# Shaping a nanobody against an M48 metallopeptidase

The target, an M48 family metallopeptidase from Atopobiaceae: MAGSSRCPGAPPPDEVYRAEVARRLPEVAARMERAVGARASGWQLRAMSTRWGSCTPGTGRIRINVRLAAYPPACLDYVVAHELTHLLEPGHGERFHVLLARAYPDERAIRALLRRPPHDVAATDSFPAGNTHETAAG

The starting nanobody: QVQLQESGGGLVQAGGSLRLSCAASGSTLSGYVTGWYRQAPGKQRELVAVIFRGRTYYADSVKGRFTISRDNAKNTVYLQMDSLRPEDTAVYYCNAYNESDPLRHYWGQGTQVTVSS

Predicted complex (target, then binder):
């Protein structure tokens, strides 16, 4: 184990990512629940290898991949909105994208970022930390 | 359900040390992820350290200088801050959430740490 040091380019432990997602999630979830018009019954934070999030429609539970903390902040917003939209529409057809666009109108750029390794995209923060000019979706 | 009370902040010379305490009441911290965050004027609140199930993690800016620990018998989380620098000046906040309910966070009121050069 490398004590408390981390080499350049080495990813943080998943527990650091979990802390960052957990800190942001109450605000992001509240905002996206309002924008989508759906409310999850519960949330879980997990390190996931094959997906950024999941929704179990029968229970209303949503899982969020903690590794989203390694991506620009808008990526967490998008994945939360995406999974909440599955509470209203399970498929990815036209109705899903219409509903999702109410919360996140231009998903193309974010989806492209999420296909890339995190070190390639970490410098693309699209708005300053600490600002409160986020648009209430609705 | 959980109340958090920070203490131990104050004014200290650069190179000095402080120990912050966060006493929890209303519920035991069993199953809780606990940590310290800080916020300097005009900046976002940032992670300093987190402890969960005996494992500790630190922001790069404080590694080797700060130590987080938890005393379960006293239901208290500590942050030992050594080799303090003026850039450590901030309000320090204790945070706790149960891993099964990550939307419900508990925060203390904050304690000011000021490091003079």
């Amino acid at each position: 184990m490398a004590g408390s040091s981390r080499c350049p380019g080495a990813p943080p432990p998943d527990e650091v990512y979990r802390a960052e997602v957990a800190r942001r999630l109450p605000e992001v979830a509240a905002r996206m629940e309002r924008a989508v018009g759906a409310r999850a019954s519960g949330w879980q934070l997990r390190a996931m290898s094959t997906r950024w999030g999941s929704c179990t429609p029968g229970t209303g539970r949503i899982r969020i991949n903690v590794r989203l903390a390694a991506y620009p902040p808008a990526c967490l917003d998008y994945v939360v909105a995406h999974e909440l939209t599955h509470l209203l529409e399970p498929g990815h057809g036209e109705r899903f994208h219409v509903l999702l666009a109410r919360a996140y109108p231009d998903e193309r750029a974010i989806r492209a970022l999420l296909r890339r390794p995190p070190h390639d995209v970490a410098a693309t923060d699209s708005f300053p930390a600490g600002n409160t000019h986020e648009t209430a979706a609705g | 359900q959980v109340q958090l009370q920070e203490s131990g902040g104050g004014l200290v010379q650069a190179g000095g040390s402080l120990r912050l305490s966060c006493a929890a009441s209303g519920s035991t911290l069993s199953g809780y992820v606990t940590g310290w965050y800080r916020q300097a004027p005009g900046k976002q609140r940032e992670l300093v350290a987190v402890i969960f199930r005996g494992r500790t993690y630190y922001a790069d800016s404080v590694k080797g200088r700060f130590t987080i620990s938890r005393d379960n018998a006293k239901n208290t989380v500590y942050l030992q801050m050594d080799s303090l620098r003026p850039e450590d000046t901030a309000v320090y906040y204790c945070n706790a959430y149960n891993e099964s309910d990550p939307l419900r966070h508990y925060w203390g009121q904050g304690t000011q740490v000021t490091v003079s050069s």

The site comprises the target's helical residues E15, V16, R18, A19, A22, R23, L25, P26 and A29, strand residues W43, Q44 and L45, and loop residue P13. Numbering runs sequentially along each chain, without an antibody scheme. All structures and binding effects here are computed, and none has been tested experimentally.

Substitutions are always in the nanobody. Each design is built on, and compared with, the best design so far.

## CDR2 and the CDR3 tip

Engineered into the starting nanobody, Y to D at position 57 tightens predicted binding. The CDR2 tyrosine packs against target P13, E15 and V16. The smaller aspartate keeps P13 and V16 and hydrogen bonds to the V16 backbone. Nanobody L47 and V50 also gain contacts, suggesting a closer fit against the helix. D57 is carried forward.

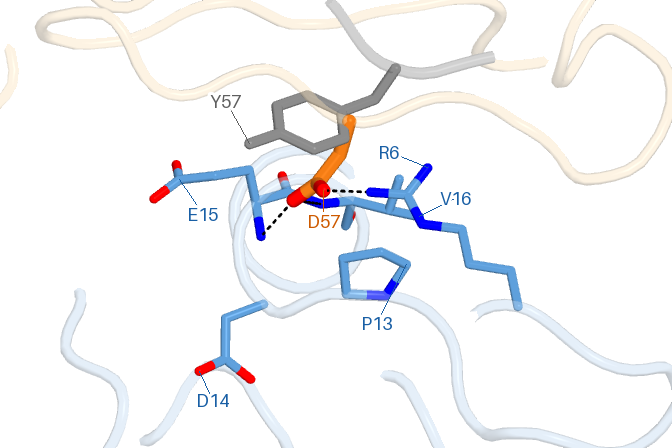
Y to D at position 57 near target P13, E15 and V16, with the old side chain gray, the new one orange and target residues blue. Here and below, any dashes link polar atoms that lie close in one sampled model; the text follows the consensus of the predictions, so the two can differ.

All told, the design with F to H at position 52 is predicted to bind more strongly. The CDR2 phenylalanine rests on target R18. Histidine keeps that contact and adds packing and a hydrogen bond with target E15, so a smaller, polar ring may suit this charged patch better. H52 is kept.

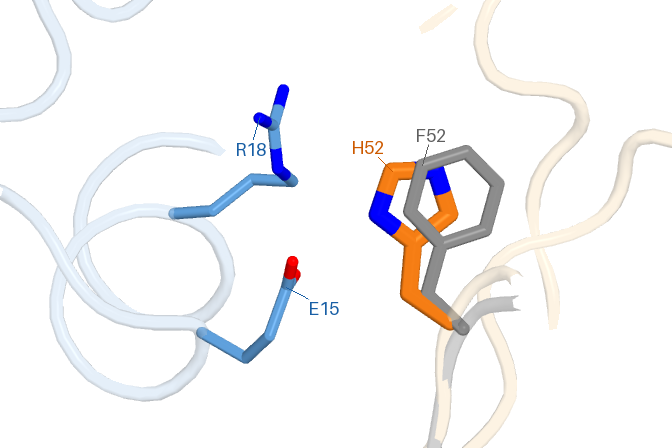
F to H at position 52 beside target E15 and R18, with the old binder laid onto the new pose.

Combining V to I at position 33 with P to G at position 102 likely disfavors complex formation strongly. V33 in CDR1 only grazes target R18, while P102 in CDR3 lies against target L25, W43 and L45. The new design has no reliable pose. Glycine removes nonpolar surface and loosens the loop, but either substitution could be responsible.

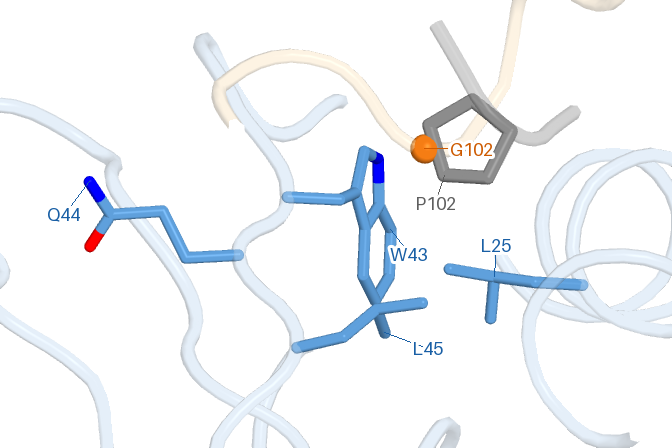
P to G at position 102 near target L25, W43 and L45.

The predicted effect of H to G at position 52 is about neutral. Glycine makes no lasting contact, giving up histidine's interactions with target E15 and R18. The earlier gain may therefore owe something to removing phenylalanine. H52 stays.

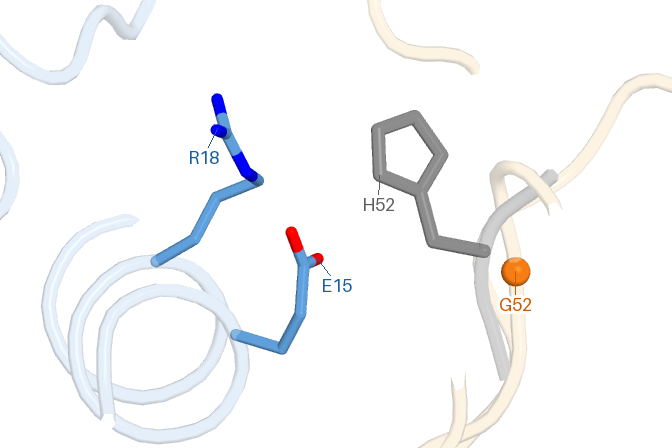
H to G at position 52 beside target E15 and R18.

## CDR2 position 55

Introduced into the best design so far, R to K at position 55 roughly preserves predicted binding. Both positively charged side chains form a salt bridge with target E15, and lysine also packs against it. With no clear gain, R55 stays.

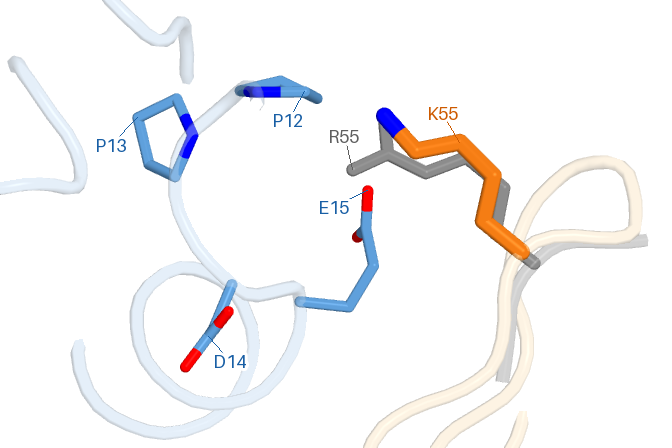
R to K at position 55 near target D14 and E15.

Overall, the design with R to F at position 55 is expected to bind far more weakly. Phenylalanine cannot replace the salt bridge to target E15, and the model finds no dependable pose.

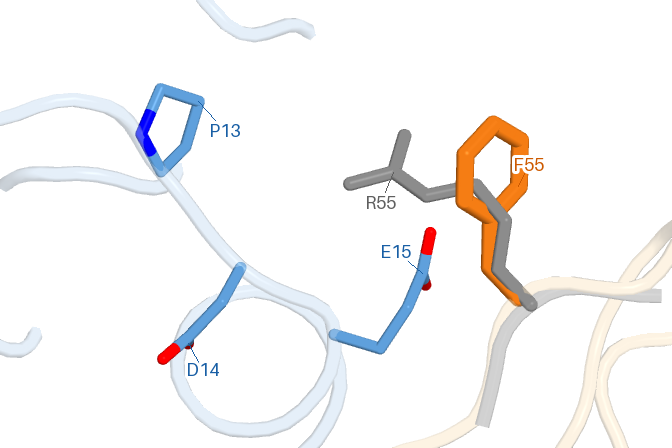
R to F at position 55, laid onto the earlier pose near target D14 and E15.

R to L at position 55 likely makes complex formation much less favorable. Leucine merely brushes target E15, and the salt bridge is gone. Together, these three designs suggest that this pose needs a positive charge here.

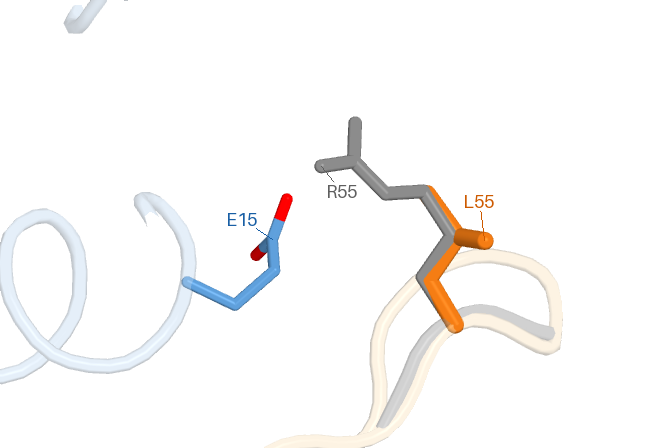
R to L at position 55 beside target E15, with the old binder laid onto the new pose.

## The nonpolar patch and the helix face

The computed effect of P to V at position 102 is roughly neutral. Valine keeps proline's contacts with target W43 and L45 but loses L25, while nanobody L103 picks up target P26. Proline's rigid ring appears dispensable, though P102 stays for now.

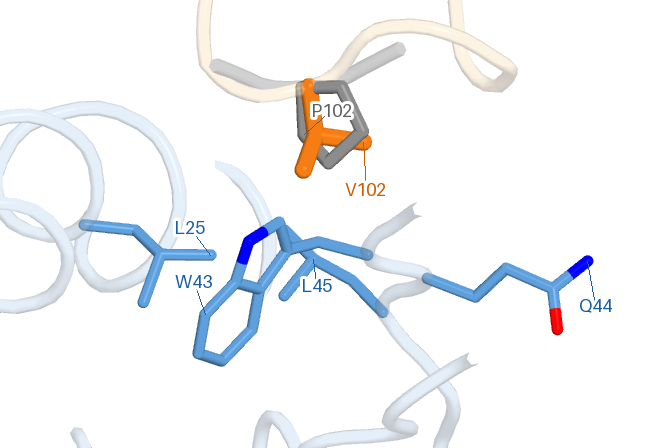
P to V at position 102 near target L25, W43 and L45.

Made together, H to N at position 52 and L to F at position 103 greatly loosen predicted binding. H52 contacts target E15 and R18, and L103 in CDR3 fits against target L25, A29 and W43. No trustworthy pose remains. Since position 52 tolerates glycine, crowding by F103 is plausible, but neither substitution is tested alone.

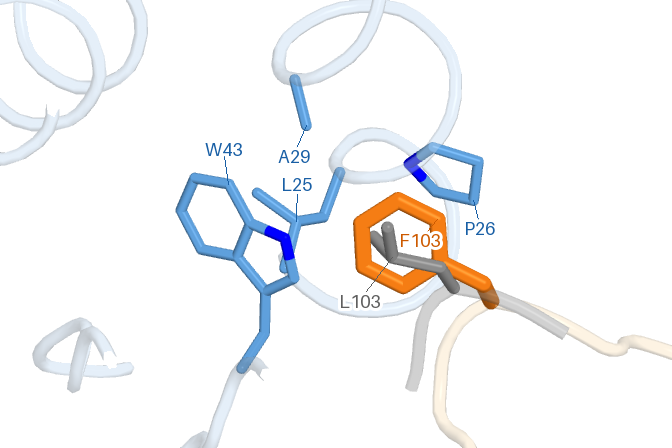
L to F at position 103 near target L25, A29 and W43.

On balance, the design with V to H at position 50 is predicted to bind much more weakly. This CDR2 valine sits against target E15 and A19. Histidine yields no convincing pose, perhaps because it is too large and polar to lie so close to the helix.

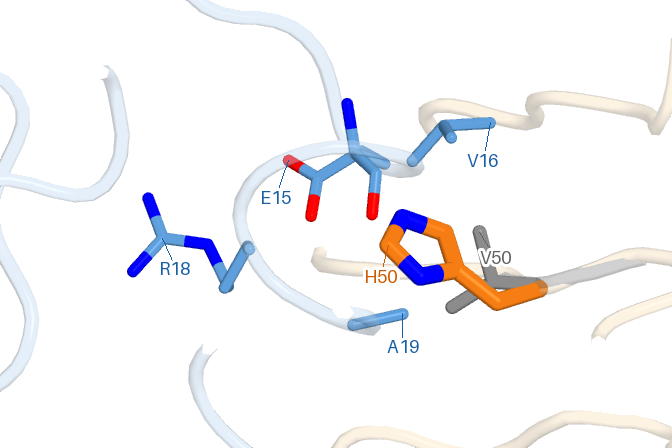
V to H at position 50, laid onto the earlier pose near target E15 and A19.

Pairing H to R at position 52 with P to I at position 102 likely favors complex formation. Arginine replaces the hydrogen bond to target E15 with a salt bridge and still packs on target R18, despite their like charges. Isoleucine keeps target L25, W43 and L45 and adds Q44.

The pose shifts, bringing nanobody W107 onto target R23. Target E15 loses its packing with V50, its salt bridge with R55 and a backbone hydrogen bond with D57. Both substitutions are carried forward, and their shares of the gain cannot be separated.

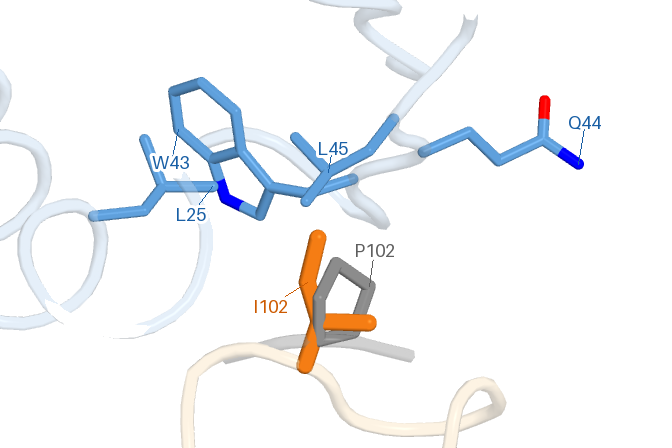
P to I at position 102 near target L25, W43, Q44 and L45.

## CDR2 around target E15

In this new setting, the predicted effect of R to K at position 55 is about neutral. Arginine now only packs against target E15, and lysine hardly reaches it. Nanobody V50 and R52 gain packing on E15, while framework Y37 loses a hydrogen bond to the target A19 backbone. These changes may offset each other, and R55 stays.

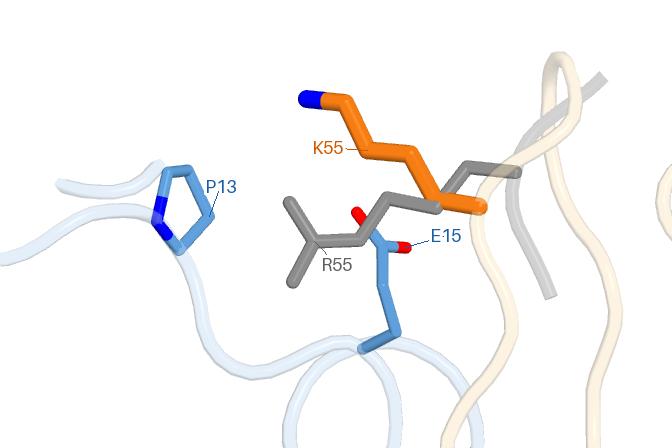
R to K at position 55 near target P13 and E15.

Placed in the best design so far, R to K at position 52 weakens predicted binding. Lysine keeps the salt bridge to target E15 and remains near the positive charge of target R18, but no longer packs against it. Arginine's flat guanidinium group, which can stack on another arginine, may offer something beyond charge.

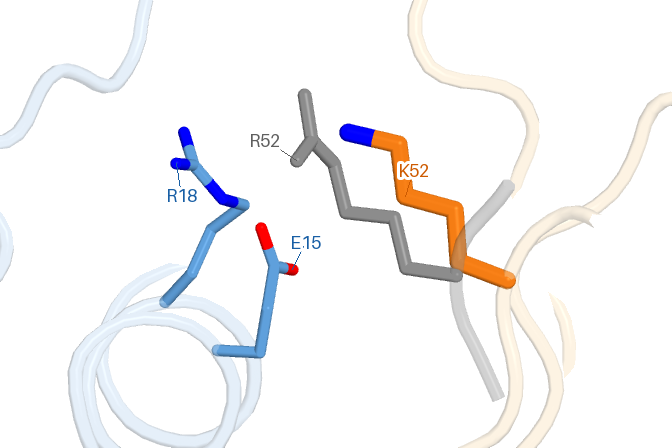
R to K at position 52 beside target E15 and R18, with the old binder laid onto the new pose.

## CDR3 along the helix

All told, the design with H to K at position 105 is expected to bind far more weakly. Histidine hydrogen bonds to the backbone of target A22 and packs against A22 and P26. Lysine gives no reliable pose, possibly because it lacks the compact ring and brings positive charge toward target R23.

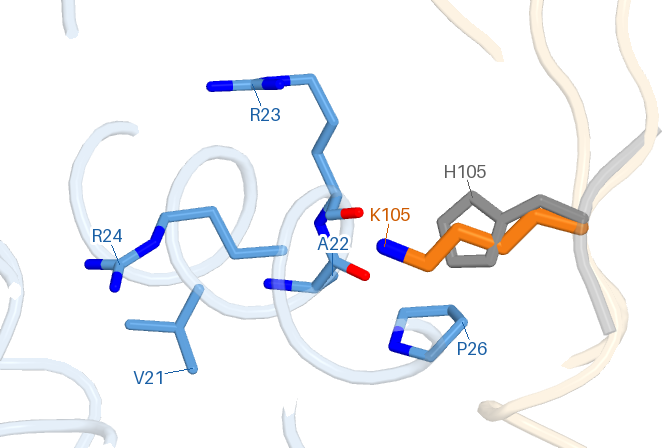
H to K at position 105, laid onto the earlier pose near target A22, R23 and P26.

Y to Q at position 97 together with L to Y at position 103 likely disfavors complex formation sharply. Y97 covers target A22, and L103 meets target L25, A29 and W43. The model cannot place this design with confidence. Losing one ring or crowding in the other could explain it.

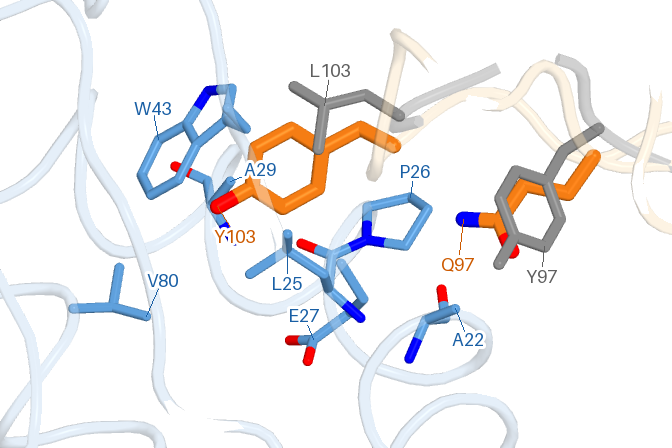
Y to Q at position 97 and L to Y at position 103, laid onto the earlier pose near target A22, L25, A29 and W43.

The predicted effect of Y to K at position 97 is strongly negative. Again no dependable pose emerges. The methyl group of target A22 probably suits an aromatic face better than a flexible, polar side chain.

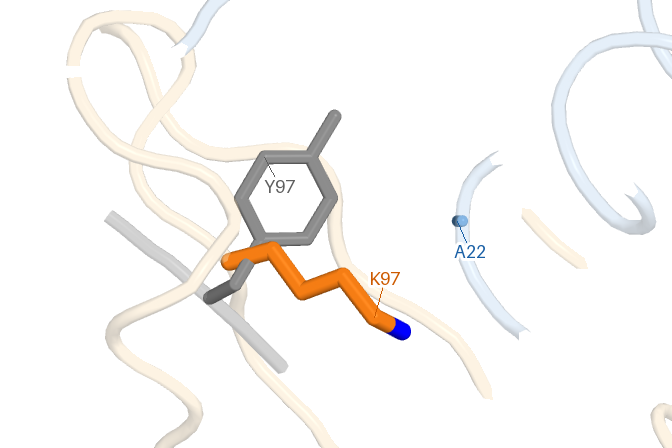
Y to K at position 97 beside target A22.

## CDR2 between target E15 and R18

Engineered into the best design so far, R to Y at position 52 greatly loosens predicted binding. Tyrosine holds no steady contact, losing both the salt bridge to target E15 and the packing on R18. Nanobody V50 and R55 regain their interactions with E15, but apparently cannot compensate. As with phenylalanine, a large aromatic ring seems poorly suited here.

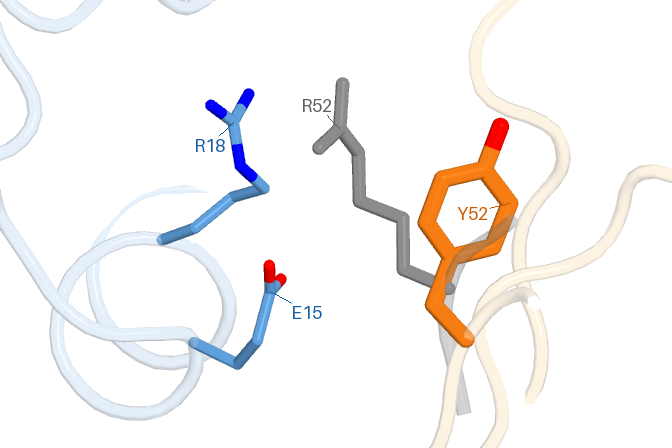
R to Y at position 52 beside target E15 and R18.

## The complete interface

The best design overall carries Y to D at position 57, F to R at position 52 and P to I at position 102. It is predicted to bind far better than the starting nanobody, with a confidently modeled interface.

Its sequence: QVQLQESGGGLVQAGGSLRLSCAASGSTLSGYVTGWYRQAPGKQRELVAVIRRGRTDYADSVKGRFTISRDNAKNTVYLQMDSLRPEDTAVYYCNAYNESDILRHYWGQGTQVTVSS

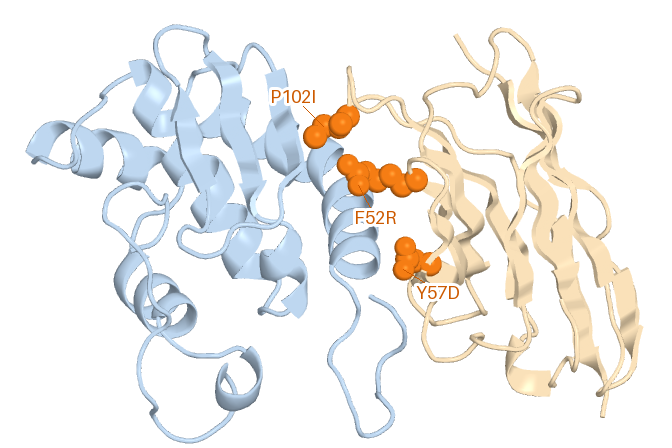
The final complex, with the target pale blue, the nanobody pale orange and side chains that differ from the start as orange spheres.

## What this target wants

Around target E15 and R18, the predictions favor arginine at nanobody position 52, where it supplies both a salt bridge and packing. They also favor aspartate over tyrosine at 57, arginine or lysine at 55, and compact valine at 50.

On the nonpolar patch of target L25, A29, W43 and L45, they favor aliphatic side chains: leucine at nanobody position 103 and isoleucine at 102, though the latter is tested only alongside R52. Over target A22 and P26, they favor keeping the rings of nanobody Y97 and H105. Framework Y37, L47 and W107 complete the interface but are never varied.

The predictions argue against tyrosine or phenylalanine at 52, hydrophobic replacements at 55, histidine at 50, and lysine at 97 or 105. Glycine at 102 and aromatic rings at 103 also warrant caution, although they appear only in paired substitutions.